The surface this nanobody covers is a mostly helical stretch of a DUF4926 domain-containing protein from Rhodospirillales, where exposed valine, leucine and isoleucine side chains lie among an aspartate and several arginines.

Target sequence: MSRHELPPRDDANRRLGIAIGWDRPLNTYFVQVLDPTRDEEEPGFEILWKGTAFGEILSVDDAIALVAPWAEIPTDLRVLLILDRIRTA

Starting binder sequence: QVQLVESGGGLVQPGGSLRLSCAASGFTISTYLMTWVRQAPGKGPEWIAVILADGKIYRTDSTKGRFTISRDNAKNTLYLQMTSLKPEDTALYYCAKIDEYIPDTLYRGPGTQVTVSS

Computed backbone of the complex, before any changes:
């Protein structure tokens, strides 16, 4: 499983925990946007969490598009995500 | 028909150098992500270096900068320059075309053996 922490897109999102990666057991990219100022059981803690089912997200571009509203996307993120899928084969 | 054929492997003493070649046919290597991968006996495959269509290079940390990927687009050929070889570099080395949308399925050649031994 790989995980890349992403910087927030702007000051309005500064509080958020933003991550994207590859989940090898589930064979999917995953994206996560959490608000850590809220308790885990509180509404609004989990803003976005996709890639939690087997084979849900197989396109690196789809995964990046899901997280892009919240995060700055480093230029090399796309290739690093692709490489995460082949590193442990 | 897509084909990749590696060459340049062999037996070399520790500290030595080798240059591997990968001749490609049936596609244009400069339009794909191309990678060198090695597989030692009893171990899983390990990517060594990748070169992007625009020429940007990424290298695995495990080789400590001793291996350099390059390509010659006119010859449609990928290279791996290996220096300061160590016994732990002993492996089958192969080149592969990475499909960015299905990267788990490497399109690879048969490989060339590199053996580093005294």
């Amino acid at each position: 499983m790989s995980r890349h922490e992403l910087p927030p897109r702007d000051d309005a999102n500064r509080r958020l925990g933003i991550a994207i990666g590859w989940d090898r057991p589930l064979n999917t990219y995953f994206v996560q946007v959490l608000d850590p100022t809220r308790d885990e059981e509180e509404p609004g803690f989990e803003i976005l969490w996709k890639g939690t089912a087997f084979g849900e997200i197989l396109s690196v571009d789809d995964a990046i598009a899901l997280v892009a509203p919240w995060a700055e996307i480093p230029t090399d993120l796309r290739v690093l995500l692709i490489l995460d899928r082949i590193r442990t084969a | 028909q897509v084909q990749l054929v590696e060459s340049g492997g062999g037996l070399v003493q520790p500290g030595g150098s080798l240059r591997l070649s990968c001749a490609a046919s049936g596609f244009t290597i400069s339009t794909y992500l191309m990678t060198w991968v090695r597989q030692a006996p009893g171990k899983g495959p390990e990517w060594i270096a990748v070169i992007l269509a625009d020429g940007k290079i990424y290298r695995t940390d495990s080789t400590k900068g001793r291996f350099t990927i390059s390509r010659d687009n006119a010859k449609n050929t990928l290279y791996l320059q290996m220096t300061s070889l160590k016994p732990e570099d002993t492996a089958l080395y192969y080149c592969a075309k990475i499909d960015e949308y299905i990267p788990d399925t490497l399109y690879r050649g048969p490989g060339t053996q590199v053996t580093v031994s005294s």

Every structure and binding outcome here is computed, and none has been tested by experiment.

At the start, the binder's framework residue W47 rests on target L83, I86 and R87. CDR2 covers target D76, V79 and L83, while CDR3 meets target R78, I82 and R85. All substitutions are in the binder, and each variant is built on the best design so far, the baseline.

## Variant 1

L52 in CDR2 touches target V79, and P103 in CDR3 touches target I82 and R85. Is L52->Y with P103->A favourable?

Result: No, it is predicted to be strongly unfavourable. The variant has no reliable placement on the target, so contacts cannot tell us why.

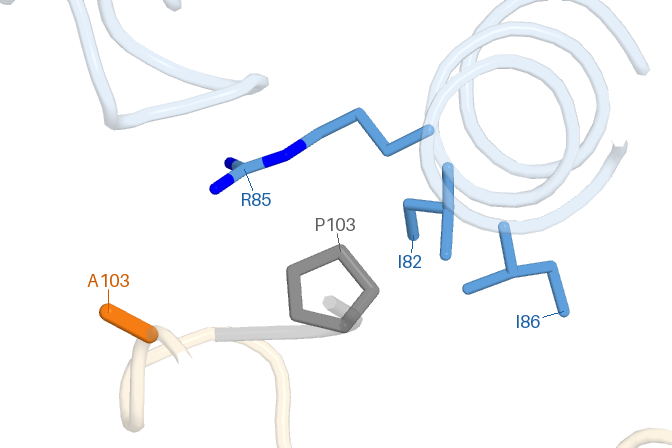
P103->A is overlaid on the baseline pose, with the old side chain gray, the new one orange, and target I82, R85 and I86 blue. In every panel, a dashed line is a polar contact in that particular model; the text follows the consensus of the predictions, so the two can differ.

## Variant 2

In CDR3, I98 grazes target I82, L83 and I86, while E100 and D104 form salt bridges with target R78 and R85, respectively. Do I98->L, E100->W and D104->Y weaken the interaction?

Result: Yes, the modelled interaction weakens greatly. No dependable pose emerges, plausibly because both arginines lose their acidic partners.

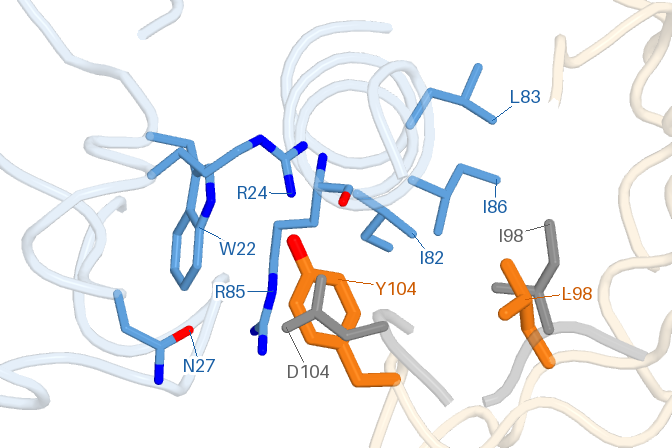
D104->Y and I98->L are overlaid on the baseline pose near target I82, L83, R85 and I86.

## Variant 3

L33 in CDR1 brushes target V79, while E100 and P103 both touch target I82. Do L33->M, E100->K and P103->W improve binding?

Result: No, predicted binding declines sharply. The placement is uncertain, but lysine may repel target R78 where glutamate attracts it.

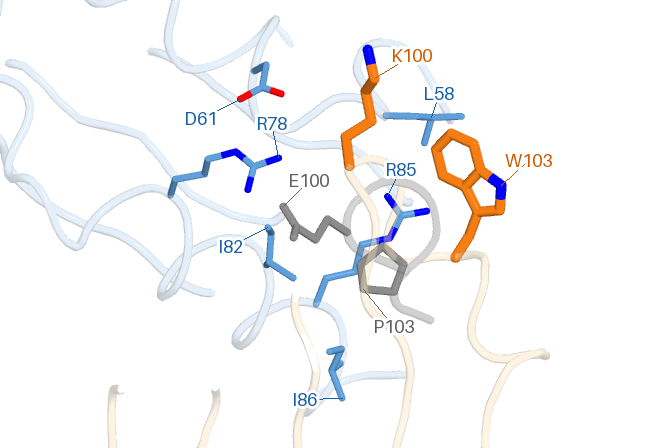
E100->K and P103->W appear with target R78, I82, R85 and I86.

## Variant 4

V50 in CDR2 rests on target L83. Y101, between the contacting residues E100 and P103, skims target L58, D61, R78 and R85. How does a variant with V50->I, E100->Y, Y101->D and P103->D compare?

Result: It is expected to underperform the baseline badly. It docks unconvincingly, and removing the salt bridge to target R78 is one possible cause.

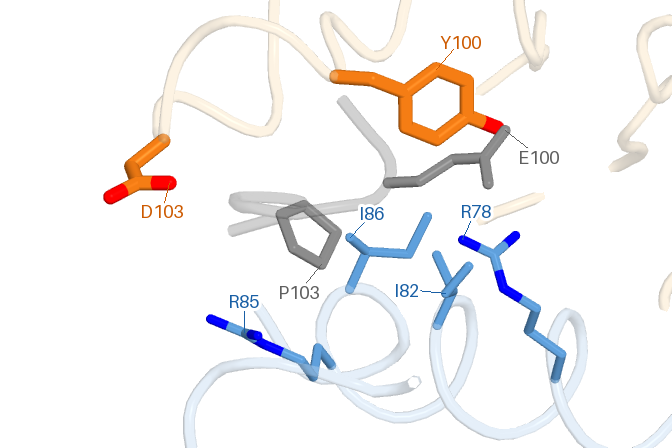
E100->Y and P103->D are overlaid on the baseline pose beside target R78, I82, R85 and I86.

## Variant 5

L33 and L52 lie by target V79, and P103 lies against target I82 and R85. True or false: with L33->F, L52->V and P103->D, the binder no longer matches the baseline?

Result: True, it is predicted to bind far less well. No clear pose results. Placing aspartate against nonpolar target I82 may be costly.

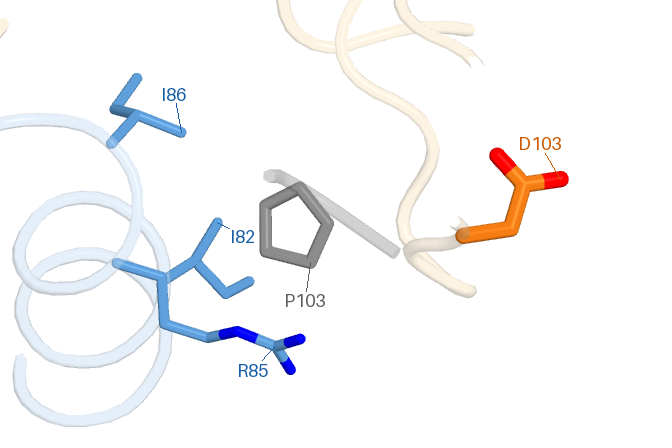
P103->D is overlaid on the baseline pose beside target I82, R85 and I86.

## Variant 6

K56 in CDR2 has no lasting target contact, whereas P103 touches target I82 and R85. Is it true that K56->R with P103->A binds about as well as the baseline?

Result: False, computed binding is worse. The pose is unreliable, though losing proline's rigid ring might loosen CDR3 in this setting.

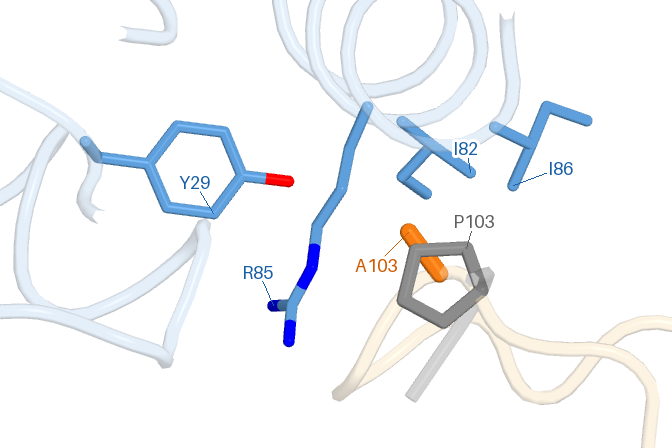
P103->A appears with target Y29, I82, R85 and I86.

## Variant 7

Y58 in CDR2 lies against target D76 and V79, and I98 grazes target I82, L83 and I86. Is Y58->L with I98->F a favourable change?

Result: No, the prediction is strongly unfavourable. Without a trustworthy pose, crowding by phenylalanine is only a guess.

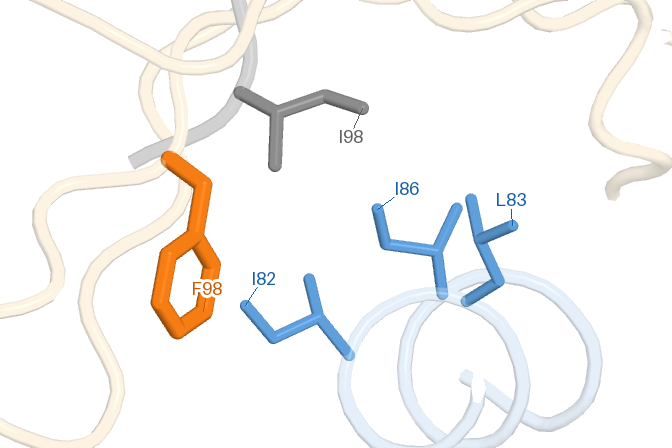
I98->F appears with target I82, L83 and I86.

## Variant 8

Y58 touches target D76 and V79, while neither K56 nor CDR3's T105 holds a steady contact. Do K56->R, Y58->L and T105->Y weaken the interaction?

Result: No, the modelled interaction tightens, and this becomes the baseline. R56 forms a salt bridge with target D76. L58 keeps the tyrosine's partners and adds target L80, binder P45 reaches target T88, and Y105 finds no stable partner. The charge pairing and added nonpolar packing probably help, although no substitution is isolated.

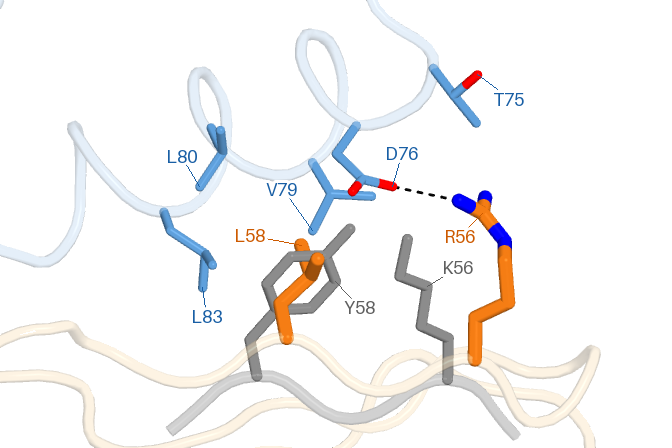
Y58->L and K56->R appear with target T75, D76, V79, L80 and L83.

## Variant 9

L33 brushes target V79 and I82, and I98 brushes target I82 and L83. L52 still rests on target V79, and P103 on target I82 and R85. Do L33->F, L52->F, I98->A and P103->D improve binding?

Result: No, predicted binding falls steeply. No credible pose is available to separate the causes, though aspartate near target I82 is again suspect.

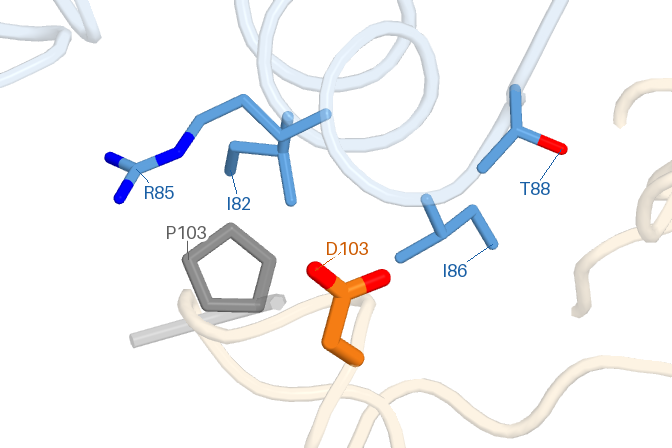
P103->D is overlaid on the baseline pose near target I82, R85, I86 and T88.

## Variant 10

L52 touches target V79, and P103 touches target I82 and R85. How does L52->Y with P103->A fare on the present baseline?

Result: It is expected to outperform the baseline, and both substitutions are kept. Y52 lies against target V79 and D76 and hydrogen-bonds to the latter, while A103 retains only target R85. L33 and V50 settle onto target V79, and Y105 onto target I86. P45 leaves target T88, V50 leaves target L83, and D104 loses its salt bridge.

Tyrosine's ring and hydroxyl seem suited to a valine beside an aspartate. Yet the same pair fares badly in variant 1, so its benefit appears to depend on the substitutions from variant 8.

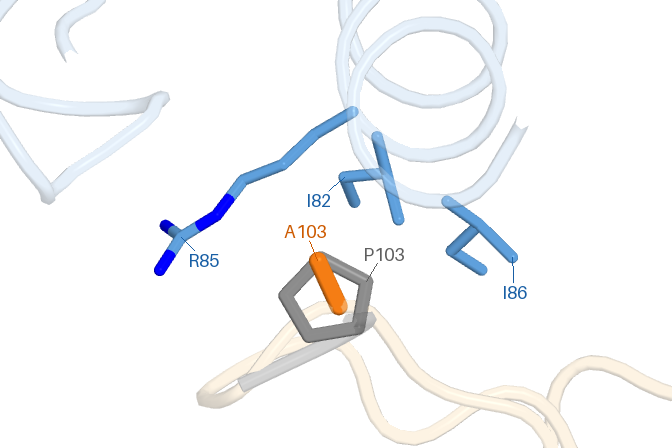
P103->A appears with target I82, R85 and I86.

## Variant 11

T28 in CDR1 has no steady contact, and D104 now only grazes target I86. True or false: with T28->P and D104->R, binding falls short of the baseline?

Result: False, predicted binding is better, and both carry forward. P28 stays out of steady contact and R104 still only grazes target I86, so the contacts do not explain the gain.

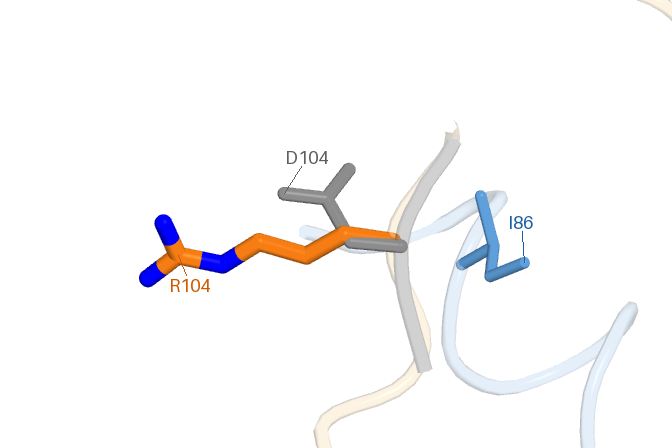
D104->R appears with target I86.

## Variant 12

D54 and I57 in CDR2 lack stable contacts. Y101 skims target L58 and R85, and I102 skims target R85. Is it true that D54->S, I57->T, Y101->E and I102->E leave binding about equal?

Result: False, computed binding improves, and all four join the baseline. Contacts at these positions are unchanged, while R56 gains target T75. The glutamates may attract target R85 from a distance, but neither forms a salt bridge.

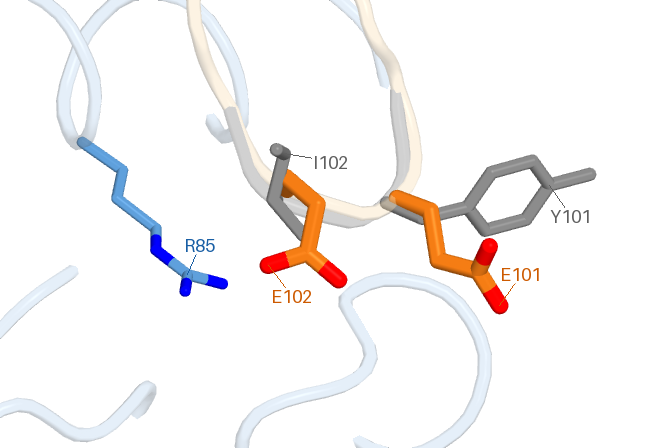
Y101->E and I102->E appear with target R85.

## Variant 13

Y52 hydrogen-bonds to target D76 and rests on target V79, while A103 touches target R85. Is reverting them, Y52->L and A103->P, favourable?

Result: No, it is predicted to be very unfavourable. L52 keeps target V79, P103 touches target I82, R85 and I86, I98 gains target I86, and V50 shifts from target V79 to L83. The extra packing may fail to repay the lost hydrogen bond.

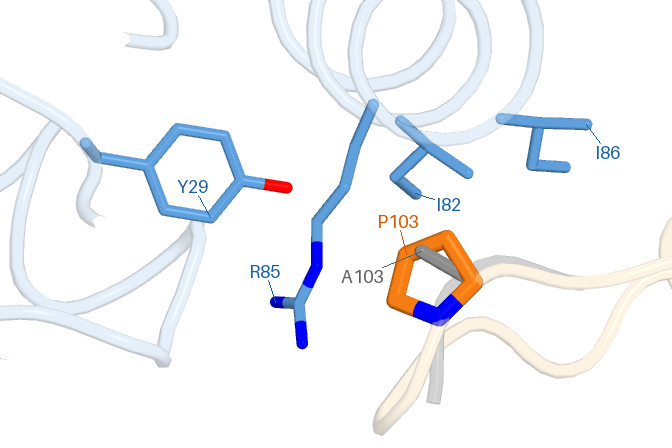
A103->P appears with target Y29, I82, R85 and I86.

## Variant 14

I98 lightly touches target I82, L83 and I86, A103 meets target R85, and R104 brushes target I86. Do I98->W, A103->L and R104->Q weaken the interaction?

Result: Yes, the modelled interaction is much weaker. The binder finds no convincing placement, perhaps because tryptophan and leucine crowd CDR3 against the helix.

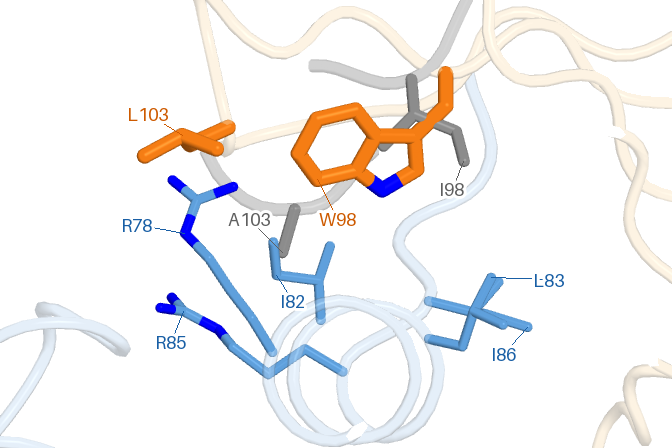
I98->W and A103->L appear with target R78, I82, L83, R85 and I86.

## Variant 15

Again I98 skims target I82, L83 and I86, and A103 meets target R85. Does I98->V with A103->W improve binding?

Result: No, predicted binding declines greatly. V98 rests on target L83 and W103 on target R85, but binder V50 and L58 both lose target V79. The bulky indole may shift the binder at CDR2's expense.

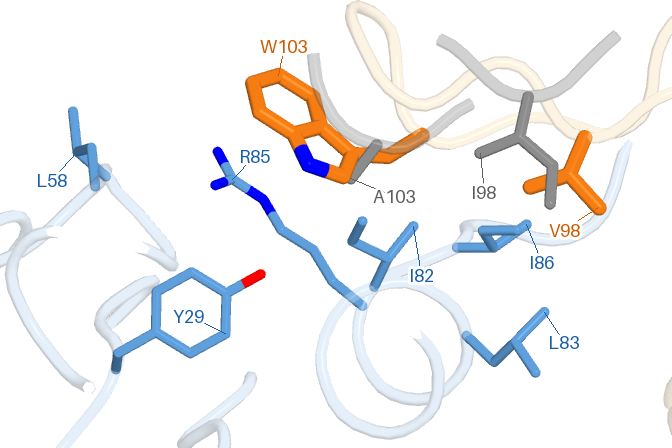
A103->W and I98->V appear with target I82, L83, R85 and I86.

## Variant 16

E100 pairs with target R78 and touches target I82, Y105 rests on target I86, and I98 grazes the helix. How does a variant with I98->M, E100->Y and Y105->M compare?

Result: It is expected to fall far below the baseline. Y100 touches target R78 and V79, with a backbone hydrogen bond to the arginine replacing the salt bridge. M98 still only grazes, and M105 has no steady partner. R56 loses target T75, L58 loses target V79, and A103 moves from target R85 to I82. The missing charge pair and aromatic packing plausibly both matter.

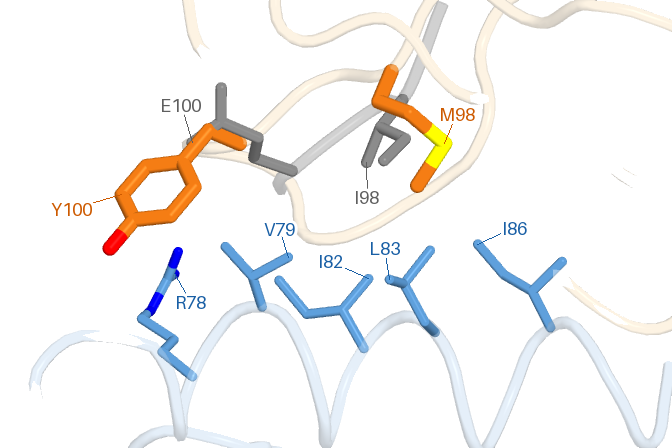
E100->Y and I98->M appear with target R78, V79, I82, L83 and I86, with the baseline binder overlaid on the new pose.

## Variant 17

Y52 engages target D76 and V79, and R104 brushes target I86. True or false: with Y52->I and R104->K, the binder no longer matches the baseline?

Result: True, it is predicted to bind less well. I52 lacks the hydrogen bond and scarcely reaches target V79, while K104 still brushes target I86. Packing elsewhere shifts toward target D76, L83 and I86 and away from target T75, V79 and L80. Losing tyrosine seems the likelier cause, though it is not tested alone.

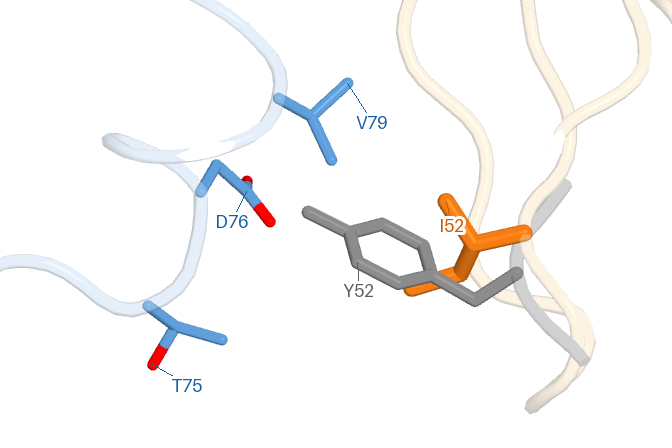
Y52->I appears with target T75, D76 and V79.

## What this target wants

The best design is variant 12, which also carries the substitutions of variants 8, 10 and 11. It has a confidently modelled interface and is predicted to bind far better than the start.

Final binder sequence: QVQLVESGGGLVQPGGSLRLSCAASGFPISTYLMTWVRQAPGKGPEWIAVIYASGRTLRTDSTKGRFTISRDNAKNTLYLQMTSLKPEDTALYYCAKIDEEEARYLYRGPGTQVTVSS

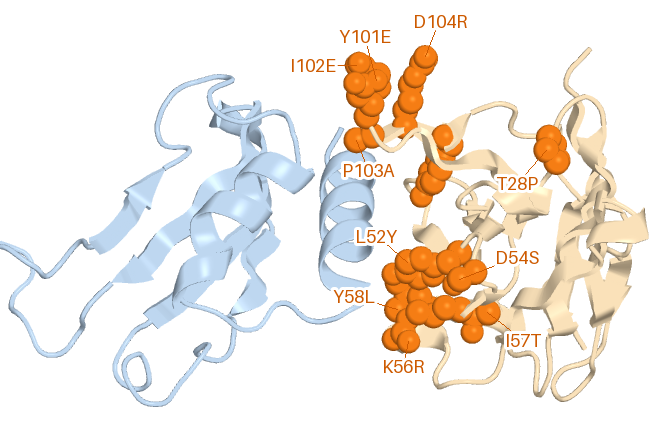
The whole final complex shows the target in pale blue, the binder in pale orange, and side chains that differ from the start as orange spheres.

The predictions favor nonpolar side chains over target V79, L80 and L83, supplied by binder L33, W47, V50 and L58. Around that patch they favor matched polar partners: R56 and Y52 for target D76, and acidic E100 for target R78. Farther along the helix, they favor small A103 against target R85 and aromatic Y105 against target I86. Y52 and A103 help as a pair only in the background containing R56, L58 and Y105, so a rejected change can deserve another try once its neighbours differ.

The predictions disfavor replacing E100 or I98, putting a bulky or acidic side chain at binder position 103, and trading Y52 for an aliphatic residue in the final setting. Because every variant combines substitutions, these preferences for single positions remain inferences.